Target, guanylate kinase from Paenibacillus: MKKKLYILMAYSGAGKTEIAKHLETKGYNVLQSYTTRQPRYENEYGHMFCTAEEYEEFKSKGEIAAYSLIEGNHYFSTKNQLYNTDIYVCDPDGIVDLKQKTKDIEFITIYIKVDKSTRIKRMQKRGDSVDKILSRITQDGIKFRDKKFDYKVVNYDFDKAVKIIEFIIKTENEEV

Starting minibinder: MSFEERLEKQVEFFDLLFDYIKGAVKYDGLEKFADKVADLEKELEDVRNGKADLDEFKKEFRKLFKDVLRSNARDQ

Structure prediction before any mutation:
């Protein structure tokens, strides 16, 4: 049987990071992508921070899986990470890269839906400016246009959404 | 684990999923599944009473589960 990797995708403010953190407490390994961006604070969750020289070393070894360049910084996962994790939070464009880089991993995509007004309120509460919120809504619309997913989960209740996602994983793993 | 204990855990698990589906109707327009949900809730009671097969119910529920969760994959 192929190894399975569960891809969580959602618009900004939909809670995908908090869902991933909660799934870690259930024993799932969440991929922490590499970035050459400087950390914003000590022990920042979400990334493994590396230097540009370390990036070039990964690249020269053919280890780069999904890749993007954002504001001059490299963001990427490695092939080794794909084989050693259960969950990967990434954008729809990243899936194309992943499928091209590996043929022995089954990628199962889970889209997490939250209505726009709720997403805006969450971004406001975390201190995002109006301009940043508008930019993220626009970018998300472009990234998700005409995309298909294996599953869609409505996050109207966080505890229920996490349990449904866990059920998807257990069902696809034939554990239930 | 006894059959009765396995059945009880499966029932609790299915009740959670039914509760999610009923709540999601408000946010995603899933009312078209209401009759099938009711049918499967009745079939689960039949399983509890020894009148239906648990493995056959699991197949039918997995089908409904996937249909519900794969419905309207695009954001509105």
């Amino acid at each position: 049987m192929k190894k399975k990797l569960y891809i969580l995708m959602a618009y900004s403010g939909a809670g995908k990071t908090e869902i991933a953190k909660h799934l870690e407490t259930k024993g799932y390994n969440v991929l922490q992508s590499y970035t050459t961006r400087q950390p914003r604070y000590e022990n920042e969750y979400g990334h493994m921070f590396c230097t540009a020289e370390e990036y070039e070393e990964f690249k020269s070894k053919g280890e780069i899986a999904a890749y993007s360049l954002i504001e001059g910084n490299h963001y990427f996962s490695t092939k080794n990470q794909l084989y050693n994790t259960d969950i990967y939070v990434c954008d729809p464009d990243g899936i194309v890269d992943l499928k091209q880089k590996t043929k022995d991993i089954e990628f199962i995509t889970i889209y997490i839906k939250v209505d726009k007004s709720t997403r805006i309120k969450r971004m406001q509460k975390r201190g995002d400016s109006v301009d940043k919120i508008l930019s993220r809504i626009t970018q998300d619309g472009i990234k998700f246009r005409d995309k298909k997913f294996d599953y869609k989960v409505v996050n109207y209740d966080f505890d229920k959404a996490v349990k449904i996602i866990e059920f998807i994983i257990k069902t696809e793993n034939e554990e239930v | 684990m006894s059959f009765e204990e396995r059945l009880e855990k499966q029932v609790e698990f299915f009740d959670l999923l039914f509760d999610y589906i009923k709540g999601a109707v408000k946010y995603d327009g899933l009312e078209k599944f209401a009759d099938k949900v009711a049918d499967l809730e009745k079939e689960l009671e039949d399983v509890r009473n020894g009148k239906a097969d648990l493995d056959e119910f699991k197949k039918e529920f997995r089908k409904l589960f996937k249909d519900v969760l794969r419905s309207n994959a695009r954001d509105q």

The site lay along a target strand bearing Lys152 and Val154 and a helix presenting hydrophobic Ile164, Phe167 and Ile168. From the binder's first helix, Phe13 and Leu17 rested on Phe167, while Tyr20 lay against Tyr156 and Ile164. From its third helix, Phe65 and Leu69 covered the hydrophobic patch. All structures and binding effects described here were computed, not measured.

Each design was built on the best so far, the parent sequence, and compared with it.

## Design 1: Ala73

Tyrosine in place of the binder's Ala73 had a neutral influence on predicted binding. Alanine had no lasting contact, whereas tyrosine leaned on target Lys152 and hydrogen-bonded to it. The added contacts brought no clear benefit, and the mutation was dropped.

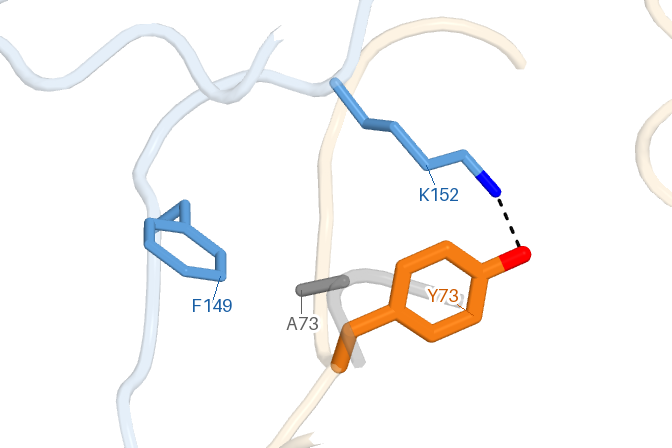
Tyrosine (orange) in place of Ala73 (gray), with target Phe149 and Lys152 (blue). In every panel, a dashed line is a polar contact in that particular model; the text counts only contacts that most of the models share.

## Design 2: Arg74

In a word, the prediction for tryptophan in place of the binder's Arg74 was neutral. A salt bridge to target Asp146 gave way to packing against Phe144 and Phe149, perhaps an even trade. Arginine stayed.

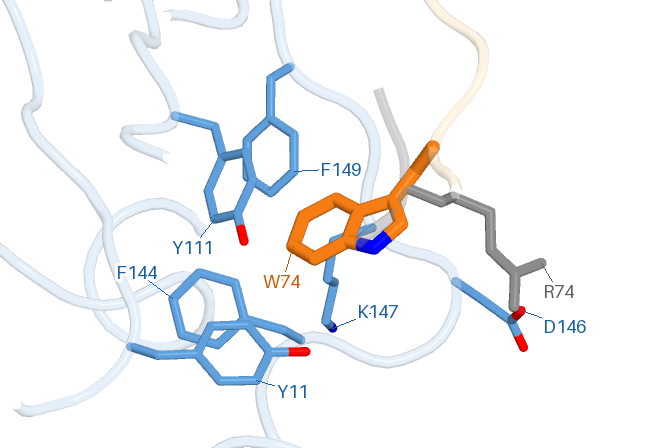
Tryptophan in place of Arg74, with target Phe144, Asp146 and Phe149.

## Design 3: Asn72

With glutamine in place of the binder's Asn72, predicted binding persisted essentially unchanged. Asparagine had no steady partner, and the longer amide only grazed target Lys152 and Val154. The binder shifted, bringing its Phe14 onto target Phe167 but breaking its Asp19 salt bridge to Lys160. The parent sequence stood.

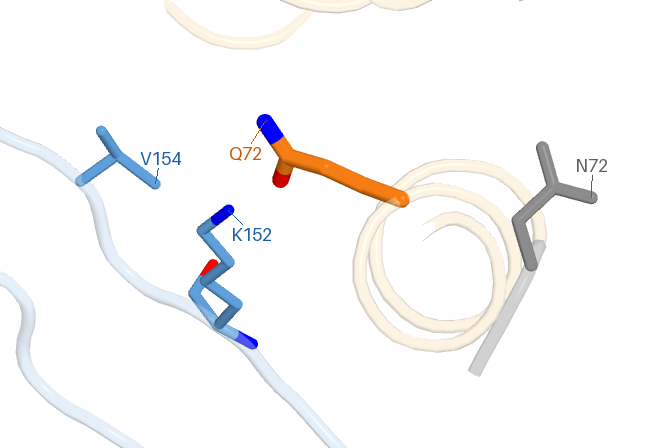
Glutamine in place of Asn72, with target Lys152 and Val154 and the old binder superposed on the new pose.

## Design 4: Phe13 and Tyr20

With isoleucine in place of the binder's Phe13 and asparagine in place of Tyr20, binding was expected to be poorer. Phe13 had met target Phe167, and Tyr20 had combined packing with hydrogen bonds to target Val154 and Tyr156. Smaller side chains may have covered the site less well, but the variant could not be placed reliably. It was discarded.

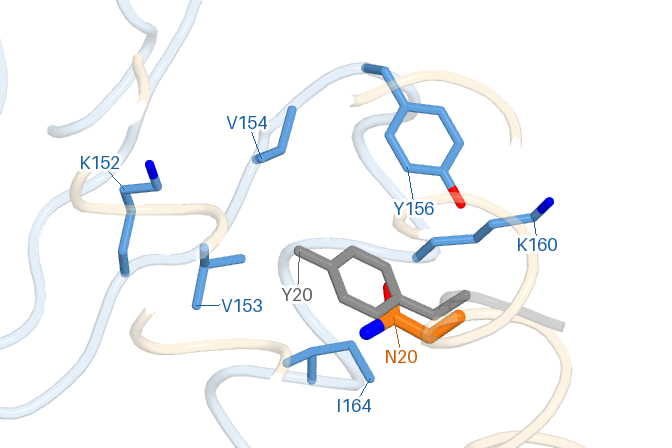
Asparagine in place of Tyr20, superposed on the earlier pose, with target Val154, Tyr156 and Ile164.

## Design 5: Gly23 and Phe61

For this binder, methionine in place of Gly23 and histidine in place of Phe61 greatly hindered predicted binding. Gly23 had only brushed target Tyr156 and Phe61 had no steady contact, so lost contacts do not explain it. With no dependable pose, crowding or a disturbed binder core remained guesses. Neither mutation was kept.

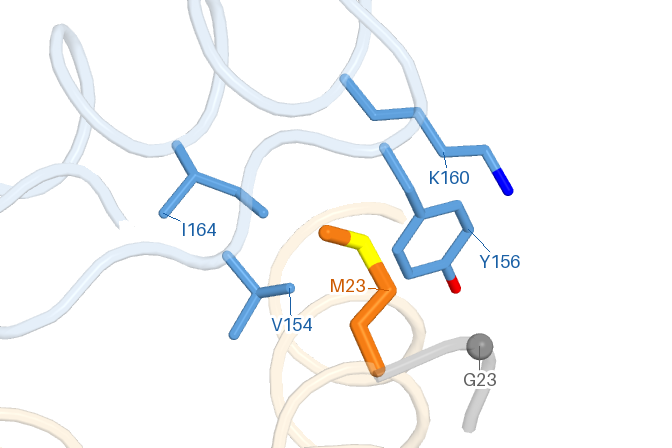
Methionine in place of Gly23, with target Val154, Tyr156, Lys160 and Ile164.

## Design 6: Leu17 and Asp19

Isoleucine in place of the binder's Leu17 and leucine in place of Asp19 sharply lowered predicted affinity. No trustworthy pose emerged. Leucine cannot reproduce Asp19's salt bridge to target Lys160, and beta-branched isoleucine may fit target Phe167 less well than Leu17 did. The effects could not be separated, and both mutations were dropped.

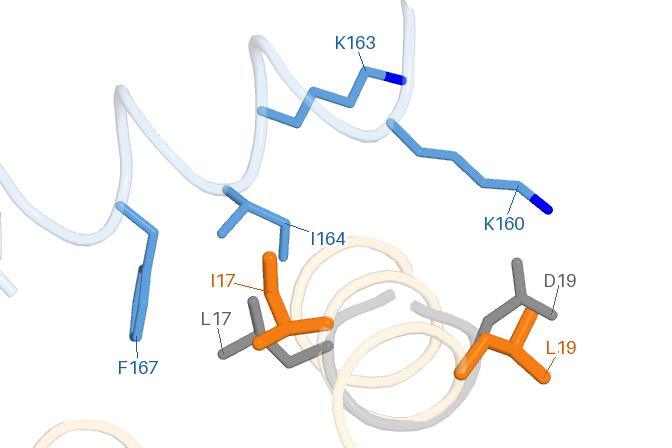
Isoleucine in place of Leu17 and leucine in place of Asp19, with target Lys160, Ile164 and Phe167.

## Design 7: Arg62

Phenylalanine in place of the binder's Arg62 neither favored nor disfavored modelled binding. Arginine's hydrogen bond to the backbone of target Val176 was exchanged for ring packing on Phe167, apparently of similar worth. The parent sequence was retained.

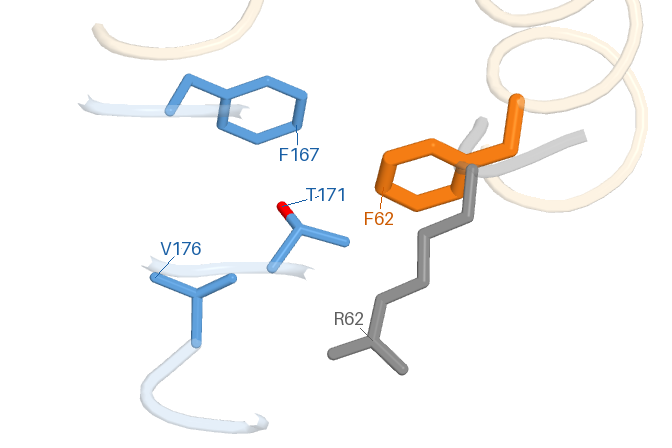
Phenylalanine in place of Arg62, with target Phe167, Thr171 and Val176.

## Design 8: Arg62 and Asp75

For glutamine in place of the binder's Arg62 and asparagine in place of Asp75, the computed verdict was neutral. Glutamine lost the bond to target Val176 and just skimmed Phe167. Asparagine preserved aspartate's contacts with target Tyr111 and added hydrogen bonds to Tyr11, Phe144 and Lys147, which may merely have replaced bonds to water. The pair was set aside.

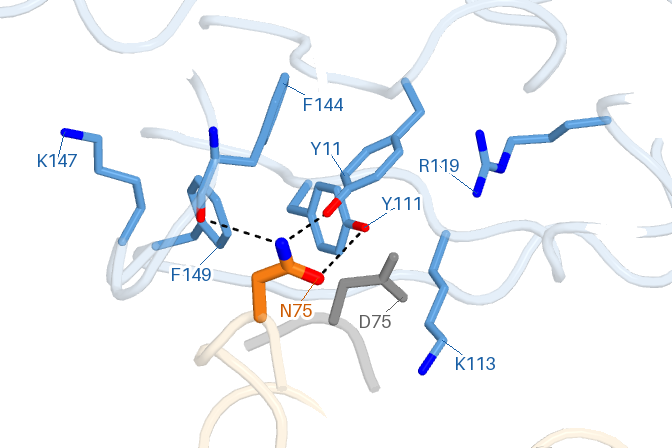
Asparagine in place of Asp75, with target Tyr11, Tyr111, Phe144 and Lys147.

## Design 9: Phe13 and Tyr20

With lysine in place of the binder's Phe13 and glutamine in place of Tyr20, predicted binding deteriorated severely. The rings that had covered target Phe167, Tyr156 and Ile164 were gone, and the pose was uncertain. A charge beside Phe167 could explain why this fared worse than design 4, though neither mutation was isolated. Both were discarded.

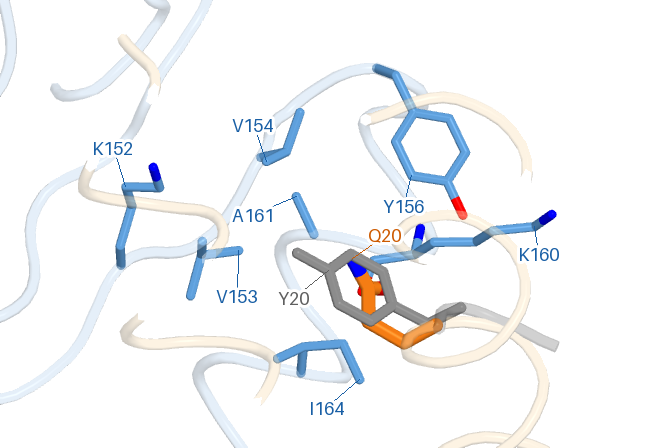
Glutamine in place of Tyr20, superposed on the earlier pose, with target Val154, Tyr156 and Ile164.

## Design 10: Leu16 and Phe65

With isoleucine in place of both Leu16 and Phe65 in the binder, binding was expected to be comparable. Residue 16 still touched target Lys163, while residue 65 kept Phe167 and exchanged Ile168 for Ile164. An aliphatic side chain thus seemed adequate at 65, but the parent sequence stayed.

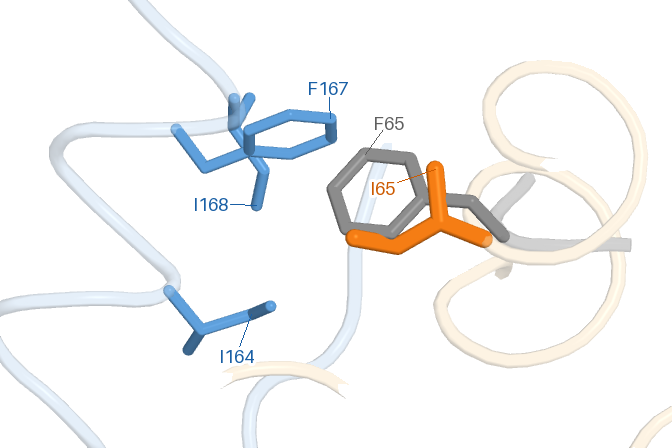
Isoleucine in place of Phe65, with target Ile164, Phe167 and Ile168.

## Design 11: Leu16 and Lys63

For this binder, methionine in place of Leu16 and proline in place of Lys63 helped predicted binding. Leucine had met only target Lys163; the longer, flexible methionine also reached Lys160 and Ile164. Residue 63 had no steady target contact before or after, although proline might have reshaped the third helix.

The pose moved. Binder Phe14 met target Phe167, and binder Lys66 gained packing on Thr171 and a salt bridge to Glu172. The binder's Asp19 lost its salt bridge, and its Tyr27 left target Tyr156. A similar shift had been neutral in design 3, so movement alone was probably not the explanation. Both mutations entered the parent sequence, sharing the credit.

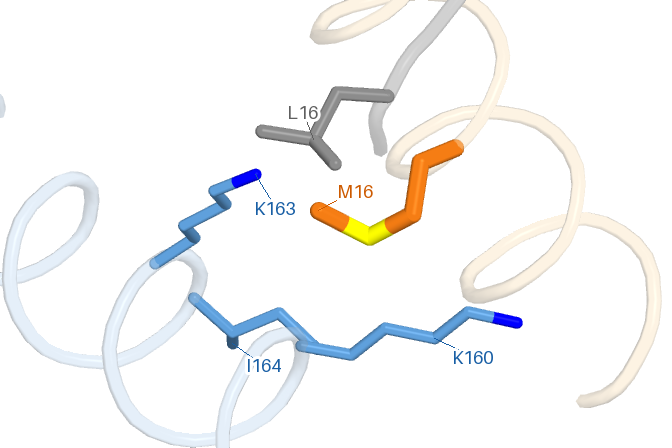
Methionine in place of Leu16, with target Lys160, Lys163 and Ile164.

## Design 12: Tyr20 and Arg62

Glutamate in place of the binder's Tyr20 and glutamine in place of Arg62 left predicted affinity about the same. Glutamate still touched target Ile164 but lost tyrosine's hydrogen bonds to the Lys152 and Val154 backbone. Glutamine kept arginine's packing on target Phe167 and Thr171, adding hydrogen bonds to Thr171 and the Glu175 backbone. Gain may have offset loss, but Tyr20 was evidently replaceable here. The pair was not adopted.

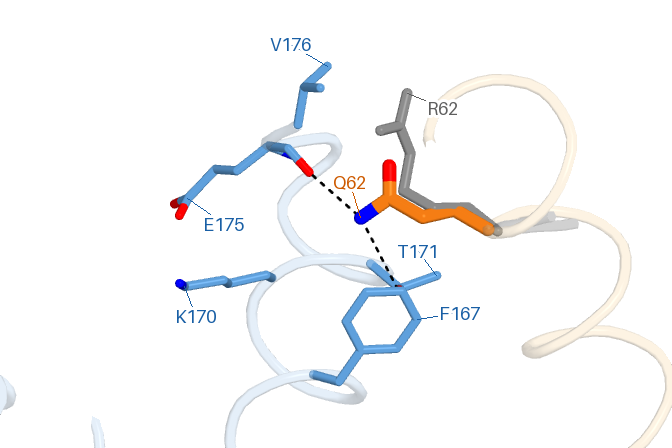
Glutamine in place of Arg62, with target Phe167, Thr171 and Glu175.

## Design 13: Ala73

Leucine in place of the binder's Ala73 disfavored predicted binding. In this parent sequence alanine sat against target Tyr151, whereas leucine met Phe149 and Lys152. Some starting contacts returned, while binder Met16 lost target Lys160 and Ile164. Bulk at 73, tolerated as tyrosine in the starting pose, seemed to suit the shifted pose poorly. Alanine stayed.

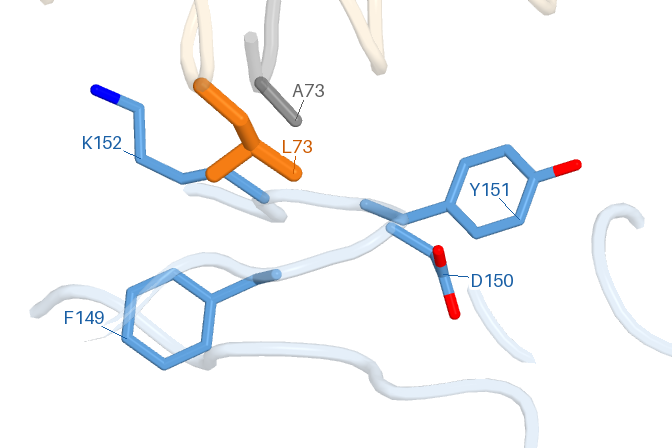
Leucine in place of Ala73, with target Phe149, Tyr151 and Lys152.

## Design 14: Arg62 and Lys66

Glutamine in place of the binder's Arg62 with arginine in place of Lys66 was predicted to be, in a word, better. Glutamine retained the packing on target Phe167 and Thr171 and hydrogen-bonded to the Glu175 backbone, while binder Lys58 reached target Val176. Arg66 gave up lysine's salt bridge and only grazed target Tyr151, Thr171 and Glu172. The contacts made glutamine a plausible contributor, but it was never tested alone. Both mutations joined the parent sequence.

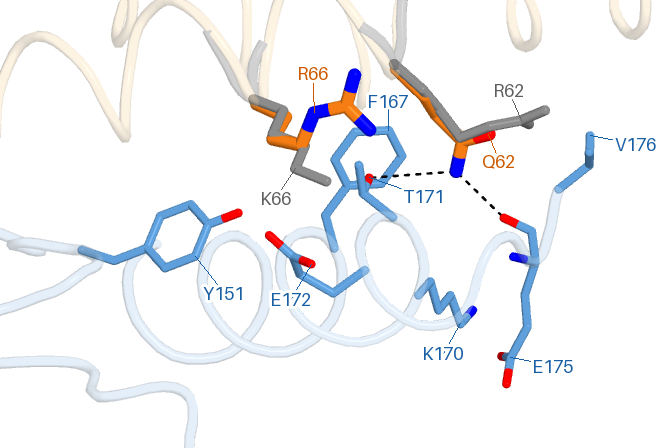
Glutamine in place of Arg62 and arginine in place of Lys66, with target Phe167, Thr171, Glu172 and Glu175.

## Design 15: Leu69

With methionine in place of the binder's Leu69, predicted binding improved greatly. Leucine had contacted target Tyr151 and Ile168, and methionine kept only Tyr151. A flexible, sulfur-bearing chain can sit well against an aromatic ring, but the contacts alone do not explain so large a gain. The mutation was kept.

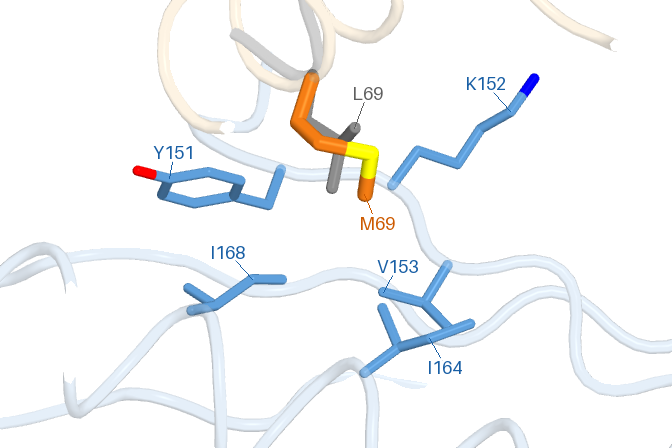
Methionine in place of Leu69, with target Tyr151 and Ile168.

## What the target wants

The best design came from design 15 and was predicted to bind far better than the start, with a confidently modelled interface. It carried Met16, Gln62, Pro63, Arg66 and Met69.

Final sequence: MSFEERLEKQVEFFDMLFDYIKGAVKYDGLEKFADKVADLEKELEDVRNGKADLDEFKKEFQPLFRDVMRSNARDQ

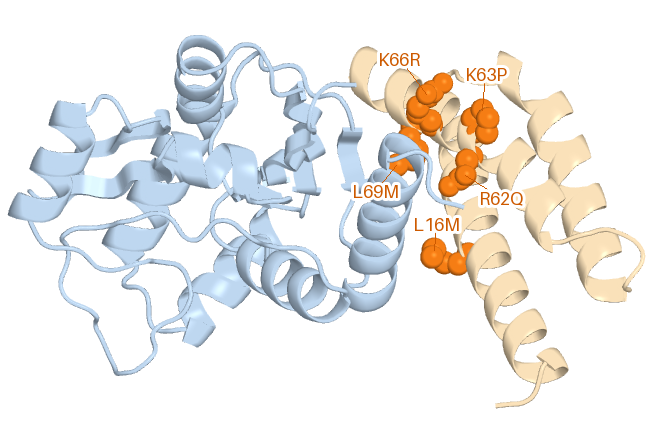
The final complex, with the target pale blue, the binder pale orange and the mutated side chains as orange spheres.

The predictions favor hydrophobic cover for target Ile164, Phe167 and Ile168, supplied here by binder Phe13, Phe14, Leu17, Tyr20, Phe61 and Phe65. The clearest single preference is methionine at binder position 69, against target Tyr151, with a small residue at 73 nearby. They also favor methionine at 16, along target Lys160, Lys163 and Ile164, and glutamine at 62, hydrogen-bonding to target Thr171 and Glu175, though these helped only alongside Pro63 and Arg66, respectively. At the rim, binder Arg70 supplies a positive charge for target Asp150 and Glu172.

The predictions argue against removing the binder's rings at 13 and 20 together, against the paired mutations tried at 23 and 61 or at 17 and 19, and against leucine at 73 in the shifted pose. They give little reason to chase extra contacts from binder positions 72 to 75, where none of the mutations improved modelled binding.